User: A lone tryptophan marks the binding site on this target, a winged helix DNA-binding protein from Bacilli.

Target: MGVEDCITRWINLTQQISNTEDLLEKRLEEEKLTLKEFYVLYFLDKSENKRMRLQNLEQLVGLSQSAMSRMIVRMEQSSCCEYIKRTRCKKDGRGVCITLTEKGSVKLQQVLPKVYDLLQNTLY

Starting minibinder: SAILIYAFLMLPIAEAQGGPLTPRQQELMEFVEEILERQLRRDGGRMSRERRRMYREAIRRLRRARQ

In silico complex, binder last:
Amino acid sequence: MGVEDCITRWINLTQQISNTEDLLEKRLEEEKLTLKEFYVLYFLDKSENKRMRLQNLEQLVGLSQSAMSRMIVRMEQSSCCEYIKRTRCKKDGRGVCITLTEKGSVKLQQVLPKVYDLLQNTLY
Amino acid sequence: SAILIYAFLMLPIAEAQGGPLTPRQQELMEFVEEILERQLRRDGGRMSRERRRMYREAIRRLRRARQ
């Protein structure tokens, strides 16, 4: 009884997360962002100095190193956009850090209200 | 990290809500909080300092929003 209830709650939660991500992904297409690109912008904005080590960002977003590297290159080099840039990490000097640019911050602030409006109608 | 991300997406909405949480919202946030606590306890030693901080922030805000 109690174990069955925990399993059911887990299944319902994971289904709700999946449904939420599907809706968010479709809404973000209108903003010319993928879901994972949005998560990158979001977590960089929450990070100290708007910067995070690449490997930590990979773990948060849940992409392989190769997929993450390709996405970072696209986000940095897109002619319209340049939402992030690669920088050296302060302490180690050799690590790769990803920093949110001013353009990226502005884009995130334009998108966030639209995301929250969607989520307010679909969460819970 | 899907649960952590979900928590950060739901928190601003719950925090901005003008009235009390519904019973369903309360149960959901409690369950999310429990999962994050277990993940932090189980995997915290393998996490970066920044990732652990994000877990702790999410847990703290979930507790506050549910009171």

How do they fit together?

Expert: All structures and outcomes here are computed rather than measured, with shifts in binding read from how a structure prediction model scores each interface. That tryptophan, target W10, meets binder I3, F31 and I35. The binder's first helix lies against a largely hydrophobic surface, its second reaches from target W10 to Y124, and its third sits by target F43, K46 and L60.

User: What happens with I5V and E50W in the binder?

Expert: I5, in the first helix, touches target Y39 and F43, while E50, in the third, hydrogen bonds to target S47 and touches M52. The mutant scores about level with the parent, the best design so far, so neither change is kept. V5 holds the same partners and W50 meets target M52, N56 and L60, but binder E57 loses its salt bridge to target K46. Gains and losses may cancel.

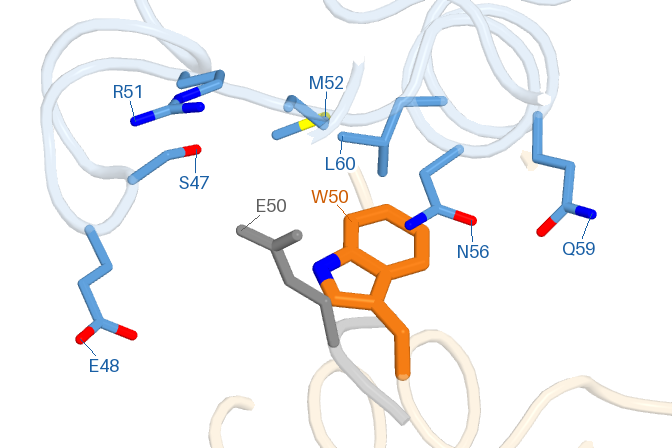
E50W near target S47, M52, N56 and L60, with the old side chain gray, the new one orange and target residues blue. Throughout, dashed lines are the polar contacts of just the one model drawn; only those that persist from model to model count as bonds in the text.

User: And L9R?

Expert: L9, in the first helix, rests against target L119. Predicted binding is far weaker, and leucine stays. The model cannot place this mutant reliably, so its contacts are unknown. A charge is probably costly to bury on so hydrophobic a surface.

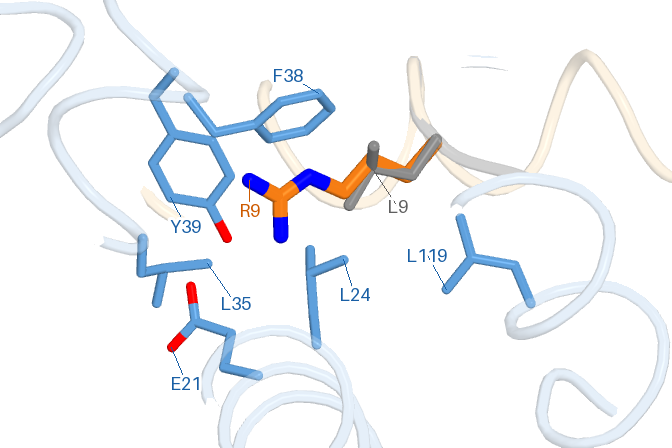
L9R laid onto the parent's pose, near target L24, F38, Y39 and L119.

User: What does F31M do?

Expert: F31, in the second helix, covers target R9, W10 and L13. The mutant scores below the parent and is dropped. Methionine retains only target R9, suggesting that a broad ring spans this patch better than a flexible chain.

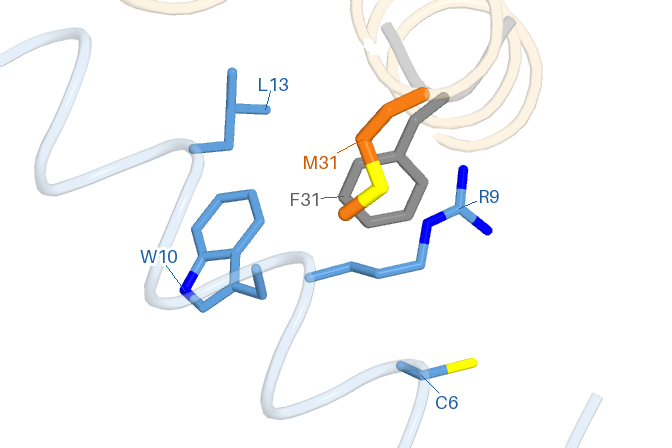
F31M beside target R9, W10 and L13.

User: How about F8W with P12M?

Expert: In the first helix, F8 contacts target Y42, F43 and K46, and P12 contacts target Y116. The modelled interaction gets weaker, so the parent stands. M12 adds target Y42, but W8 loses target K46, as does binder E57. The larger ring may disturb that lysine, though the two changes cannot be separated here.

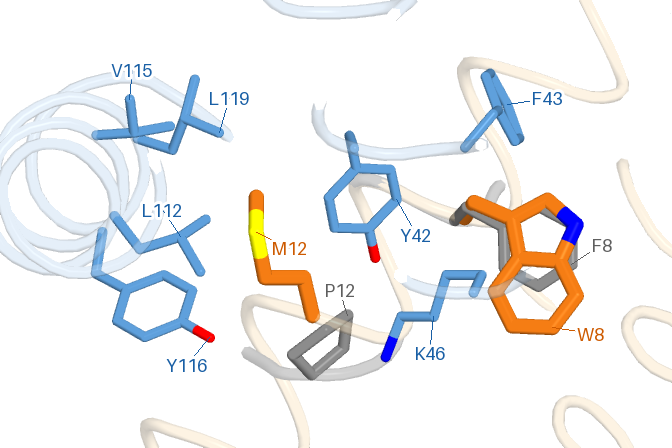
F8W and P12M with target Y42, F43, K46 and Y116.

User: What about I35Y?

Expert: I35, in the second helix, leans on target W10. This change is expected to hurt badly and is discarded. Tyrosine still touches the tryptophan, so the contacts don't explain the drop. Its bulk or hydroxyl may fit poorly.

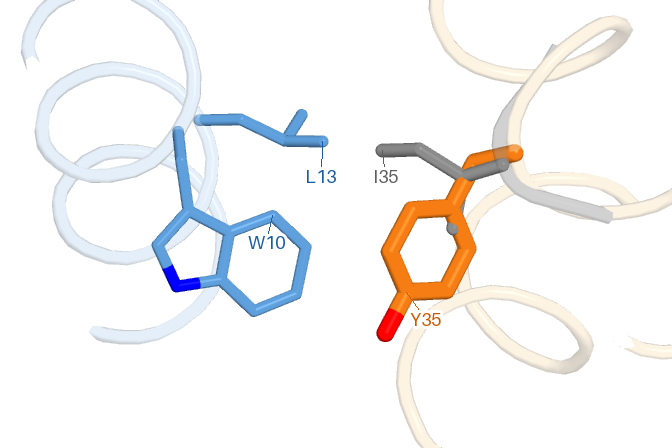
I35Y next to target W10 and L13.

User: And L9I with Q25H?

Expert: L9 touches target L119, and Q25, in the second helix, touches target Y124. The pair is inferior by the score and is left behind. I9 adds target Y39, H25 shifts to target L123, and binder M10 loses its backbone hydrogen bond to target Y124. Either change might unsettle the fit along that target helix.

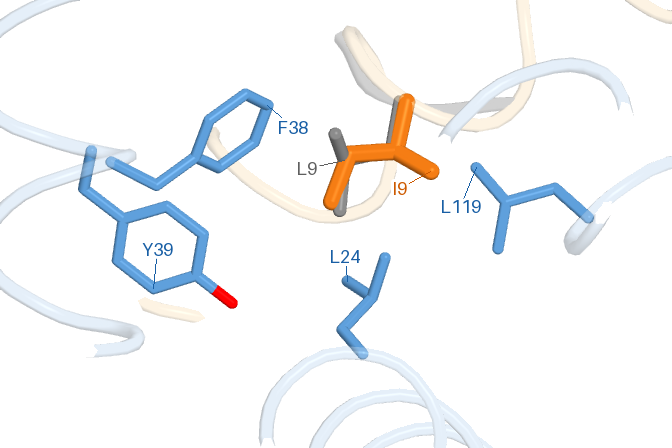
L9I among target L24, F38, Y39 and L119.

User: What comes of Q17N and R51F?

Expert: Q17, in the first helix, has no consistent partner, and R51, in the third, touches target L60. Predicted binding is stronger, and this mutant becomes the parent. F51 lies across target N56, Q59 and L60, N17 still has no steady contact, and binder E27 gains a salt bridge to target R9. A ring plausibly suits the leucine better than a charged side chain does, but neither change is tested alone.

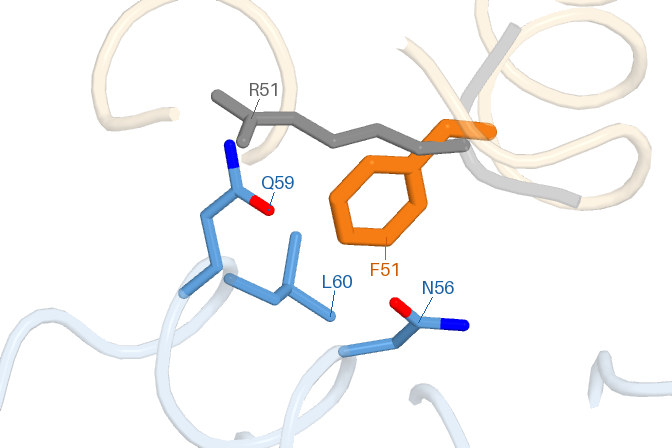
R51F beside target N56, Q59 and L60.

User: How do I5L and I13W fare?

Expert: I5 now touches target Y39, F43 and L60, while I13, further along the first helix, meets target Y116, L119, Q120 and Y124. The mutant scores far below the parent and is set aside. L5 keeps its partners, whereas W13 loses target Y116 and L119. Tryptophan may be too large to settle there, though leucine could also contribute.

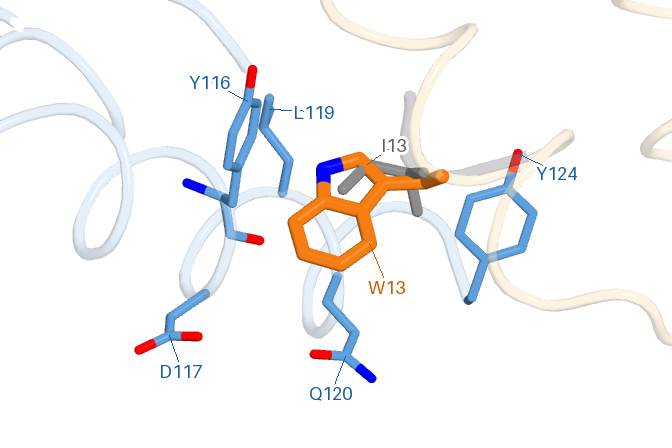
I13W with target Y116, L119, Q120 and Y124.

User: And A2G with A14W?

Expert: These first-helix alanines only graze the target, A2 at target I17 and A14 at target Y124. Predicted binding is essentially unchanged, and so is the parent. W14 sits against target Y124, but binder Y6 loses target L123 and binder L9 loses target L119, perhaps offsetting the gain.

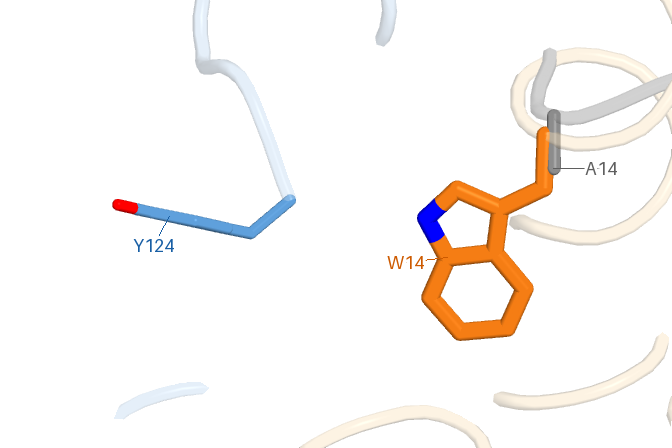
A14W next to target Y124.

User: What does L28N do?

Expert: L28, in the second helix, lightly brushes target L13 and Q16. The modelled interaction gets much weaker, so leucine remains. N28 hydrogen bonds to target Q16, but binder S1 loses target Q59 and L60, and binder E57 loses its salt bridge. Leucine may support the binder's helical packing, which the polar, less helix-friendly asparagine would do poorly.

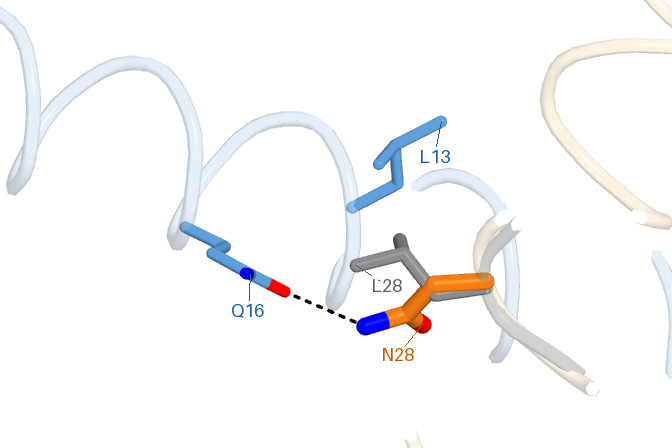
L28N near target L13 and Q16.

User: What if I5L comes with E27Y?

Expert: I5 contacts target Y39, F43 and L60, and E27, in the second helix, pairs with target R9. This mutant is far inferior by the score and is dropped. L5 keeps the same neighbours, while Y27 touches the arginine without a salt bridge. Losing the charge pair may matter, but both mutants containing I5L fall sharply, which also casts suspicion on leucine's different branching.

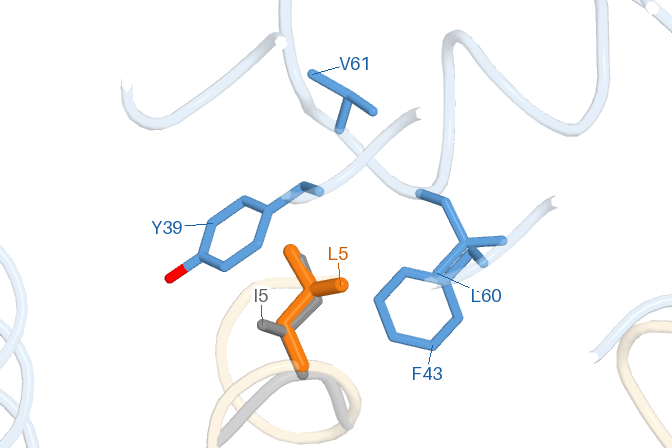
I5L among target Y39, F43 and L60.

User: And M54F?

Expert: M54, in the third helix, touches target F43. The mutant is superior by the score and becomes the parent. F54 reaches target F43, K46 and M52. This single change earns the credit, probably because its ring fits against both the target's phenylalanine and the lysine's hydrocarbon stem.

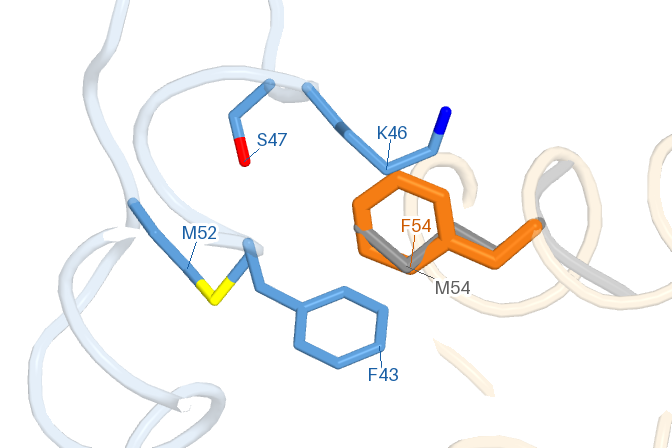
M54F with target F43, K46 and M52.

User: How about I5M with F31Y?

Expert: I5 meets target Y39, F43 and L60, and F31 covers target R9, W10 and L13. Together the changes are expected to hurt, and neither is kept. Y31 retains all its partners, but M5 loses target L60, as does binder S1. That points tentatively to the methionine.

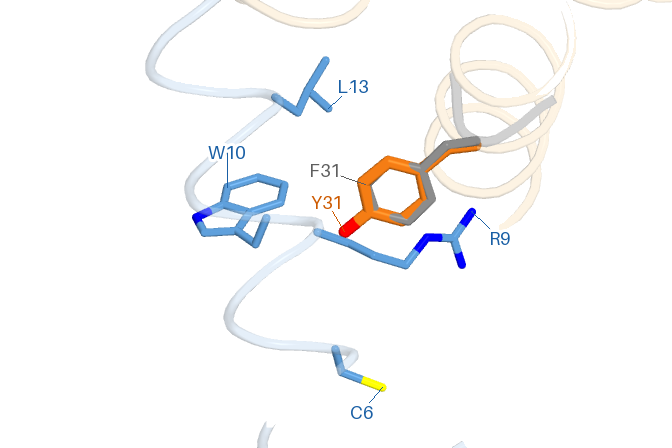
F31Y near target R9, W10 and L13.

User: What about M10E?

Expert: Binder M10, in the first helix, just skims target L123 and Y124. Predicted binding is much weaker, so methionine stays. E10 touches target L123, and the salt bridge between binder E57 and target K46 disappears. A carboxylate is probably unwelcome in these nonpolar surroundings, even where direct contact is light.

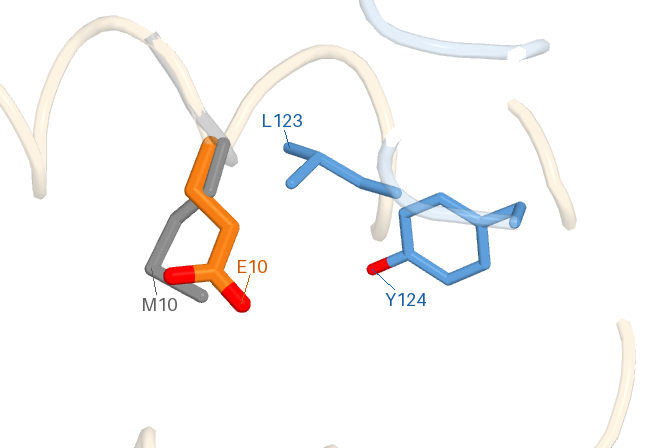
M10E beside target L123 and Y124.

User: And F31Y alone?

Expert: F31 again starts against target R9, W10 and L13. The mutant scores about the same as the parent, which stays. Y31 keeps those contacts and adds a hydrogen bond to the backbone of target W10, to no evident benefit. This implicates I5M in the earlier pair.

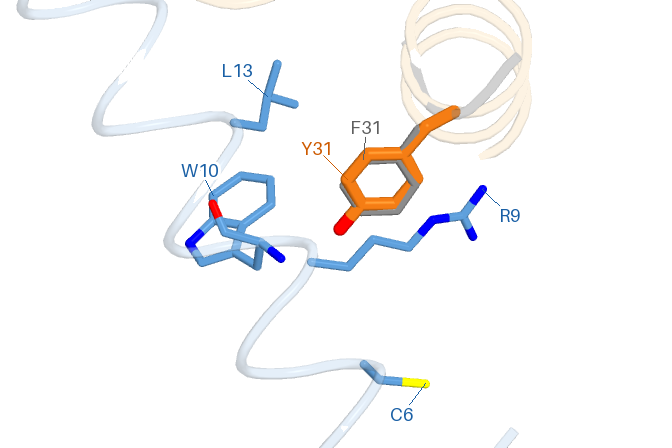
F31Y with target C6, R9, W10 and L13.

User: What happens with Y6F and I13V?

Expert: In the first helix, Y6 touches target L13, I17, T20 and L123, and binder I13 touches target Y116, L119, Q120 and Y124. The modelled interaction gets stronger, and both changes enter the parent. F6 adds target Q16, while V13 gives up target L119. Hydrogen bonds form from binder N17 to target Q120 and from the backbone of binder M10 to target Y124. Trimming these side chains may let the helix sit closer, though their separate shares are unknown.

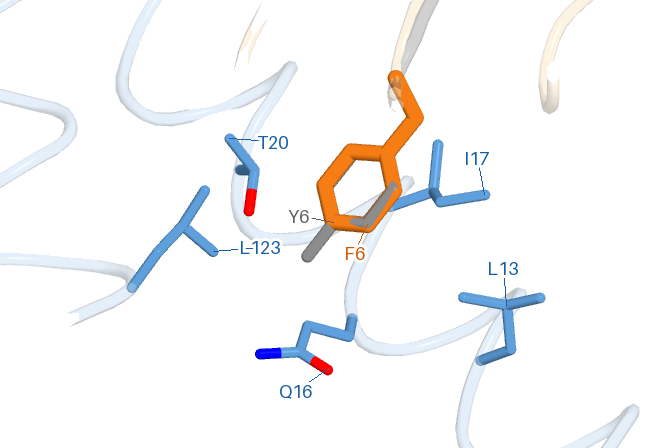
Y6F among target L13, Q16, I17, T20 and L123.

User: And I5M with Q26R?

Expert: I5 rests on target Y39, F43 and L60, whereas Q26, in the second helix, has no lasting contact. The mutant scores below the parent and is discarded. R26 finds no steady partner, and M5 again loses target L60. Isoleucine's branch close to the backbone may be what fits, since the mutant with the similarly branched valine holds level while those with leucine or methionine fall.

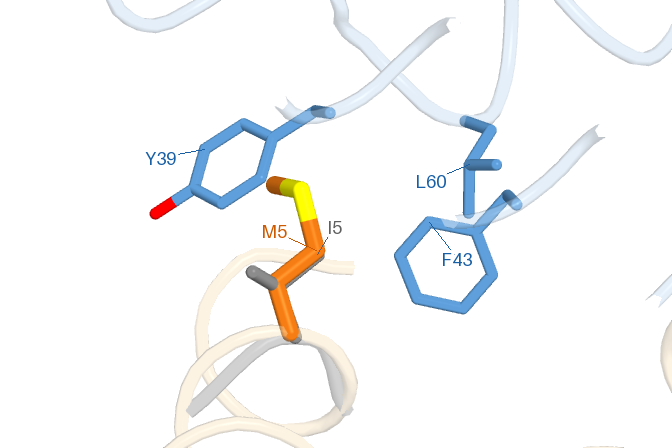
I5M beside target Y39, F43 and L60.

User: What about P12M with S48A?

Expert: P12 touches target Y116, and S48, in a binder loop, grazes target N56. Predicted binding is far weaker, and the parent stands. No dependable bound arrangement emerges, so contacts offer no explanation. Either change could alter the binder's local shape.

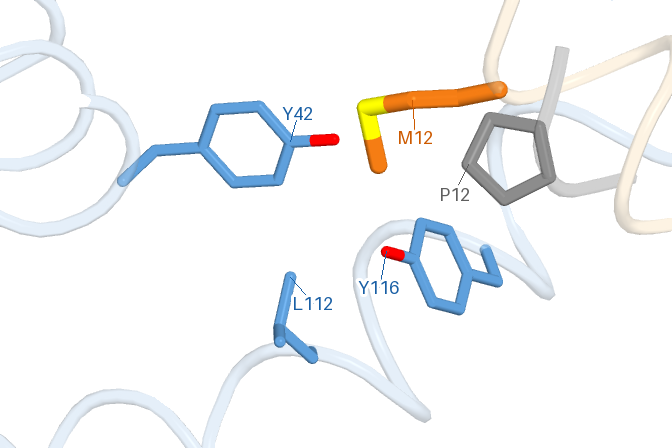
P12M laid onto the parent's pose, near target Y42, L112 and Y116.

User: And P12M with F31Y?

Expert: P12 sits on target Y116, and F31 on target R9, W10 and L13. The score hardly moves, so neither change is adopted. M12 spreads over target Y42, L112, V115, Y116 and L119, and Y31 again hydrogen bonds to the backbone of target W10. More contacts need not mean stronger predicted binding. Since M12 is tolerated here, the previous drop may stem from S48A or that particular combination.

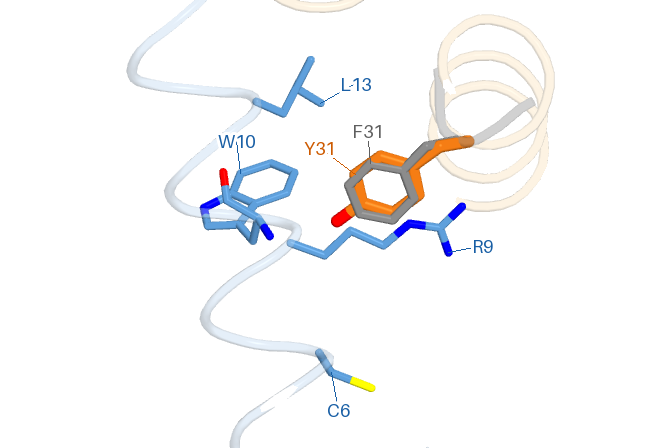
F31Y against target R9, W10 and L13.

User: Which design comes out best overall?

Expert: The one carrying Y6F, I13V, Q17N, R51F and M54F. It scores far above the start, and its interface is predicted with confidence.

Its sequence: SAILIFAFLMLPVAEANGGPLTPRQQELMEFVEEILERQLRRDGGRMSREFRRFYREAIRRLRRARQ

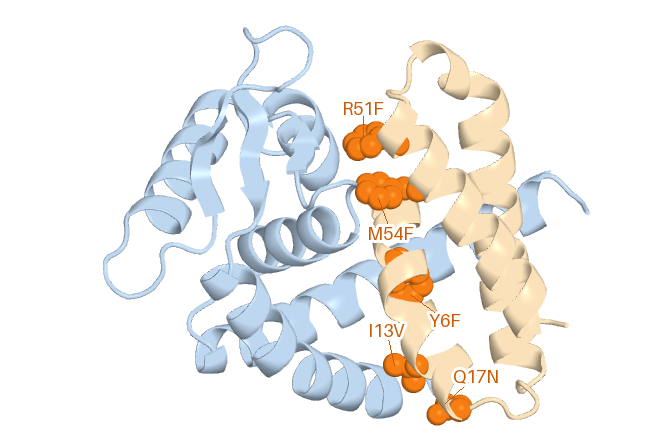
The whole final complex, with the target pale blue, the binder pale orange and side chains that differ from the start as orange spheres.

User: So what does this target want from a binder?

Expert: The predictions favor a hydrophobic first helix with closely fitted side chains. That means a beta-branched residue like I5 against target Y39, F43 and L60, F8 against target Y42, F43 and K46, and L9 against target L24 and L119. F6, by target L13 and I17, and the compact V13, by target Y116 and Y124, are favored as a pair.

On the other helices they favor aromatic rings: phenylalanine or tyrosine at binder position 31 over target W10, F54 against target F43 and K46, and probably F51, which arrives together with N17, over target L60. Polar links, such as binder E57 to target K46 and binder N17 to target Q120, accompany this packing.

They disfavor charge at binder positions 9 and 10, asparagine at 28, methionine at 31 and tyrosine at 35. Leucine or methionine at 5, tryptophan at 8 or 13, and alanine at 48 are also suspect, though seen only in paired changes. Overall, the predictions reward nonpolar side chains of matching shape more reliably than extra bulk or an added hydrogen bond.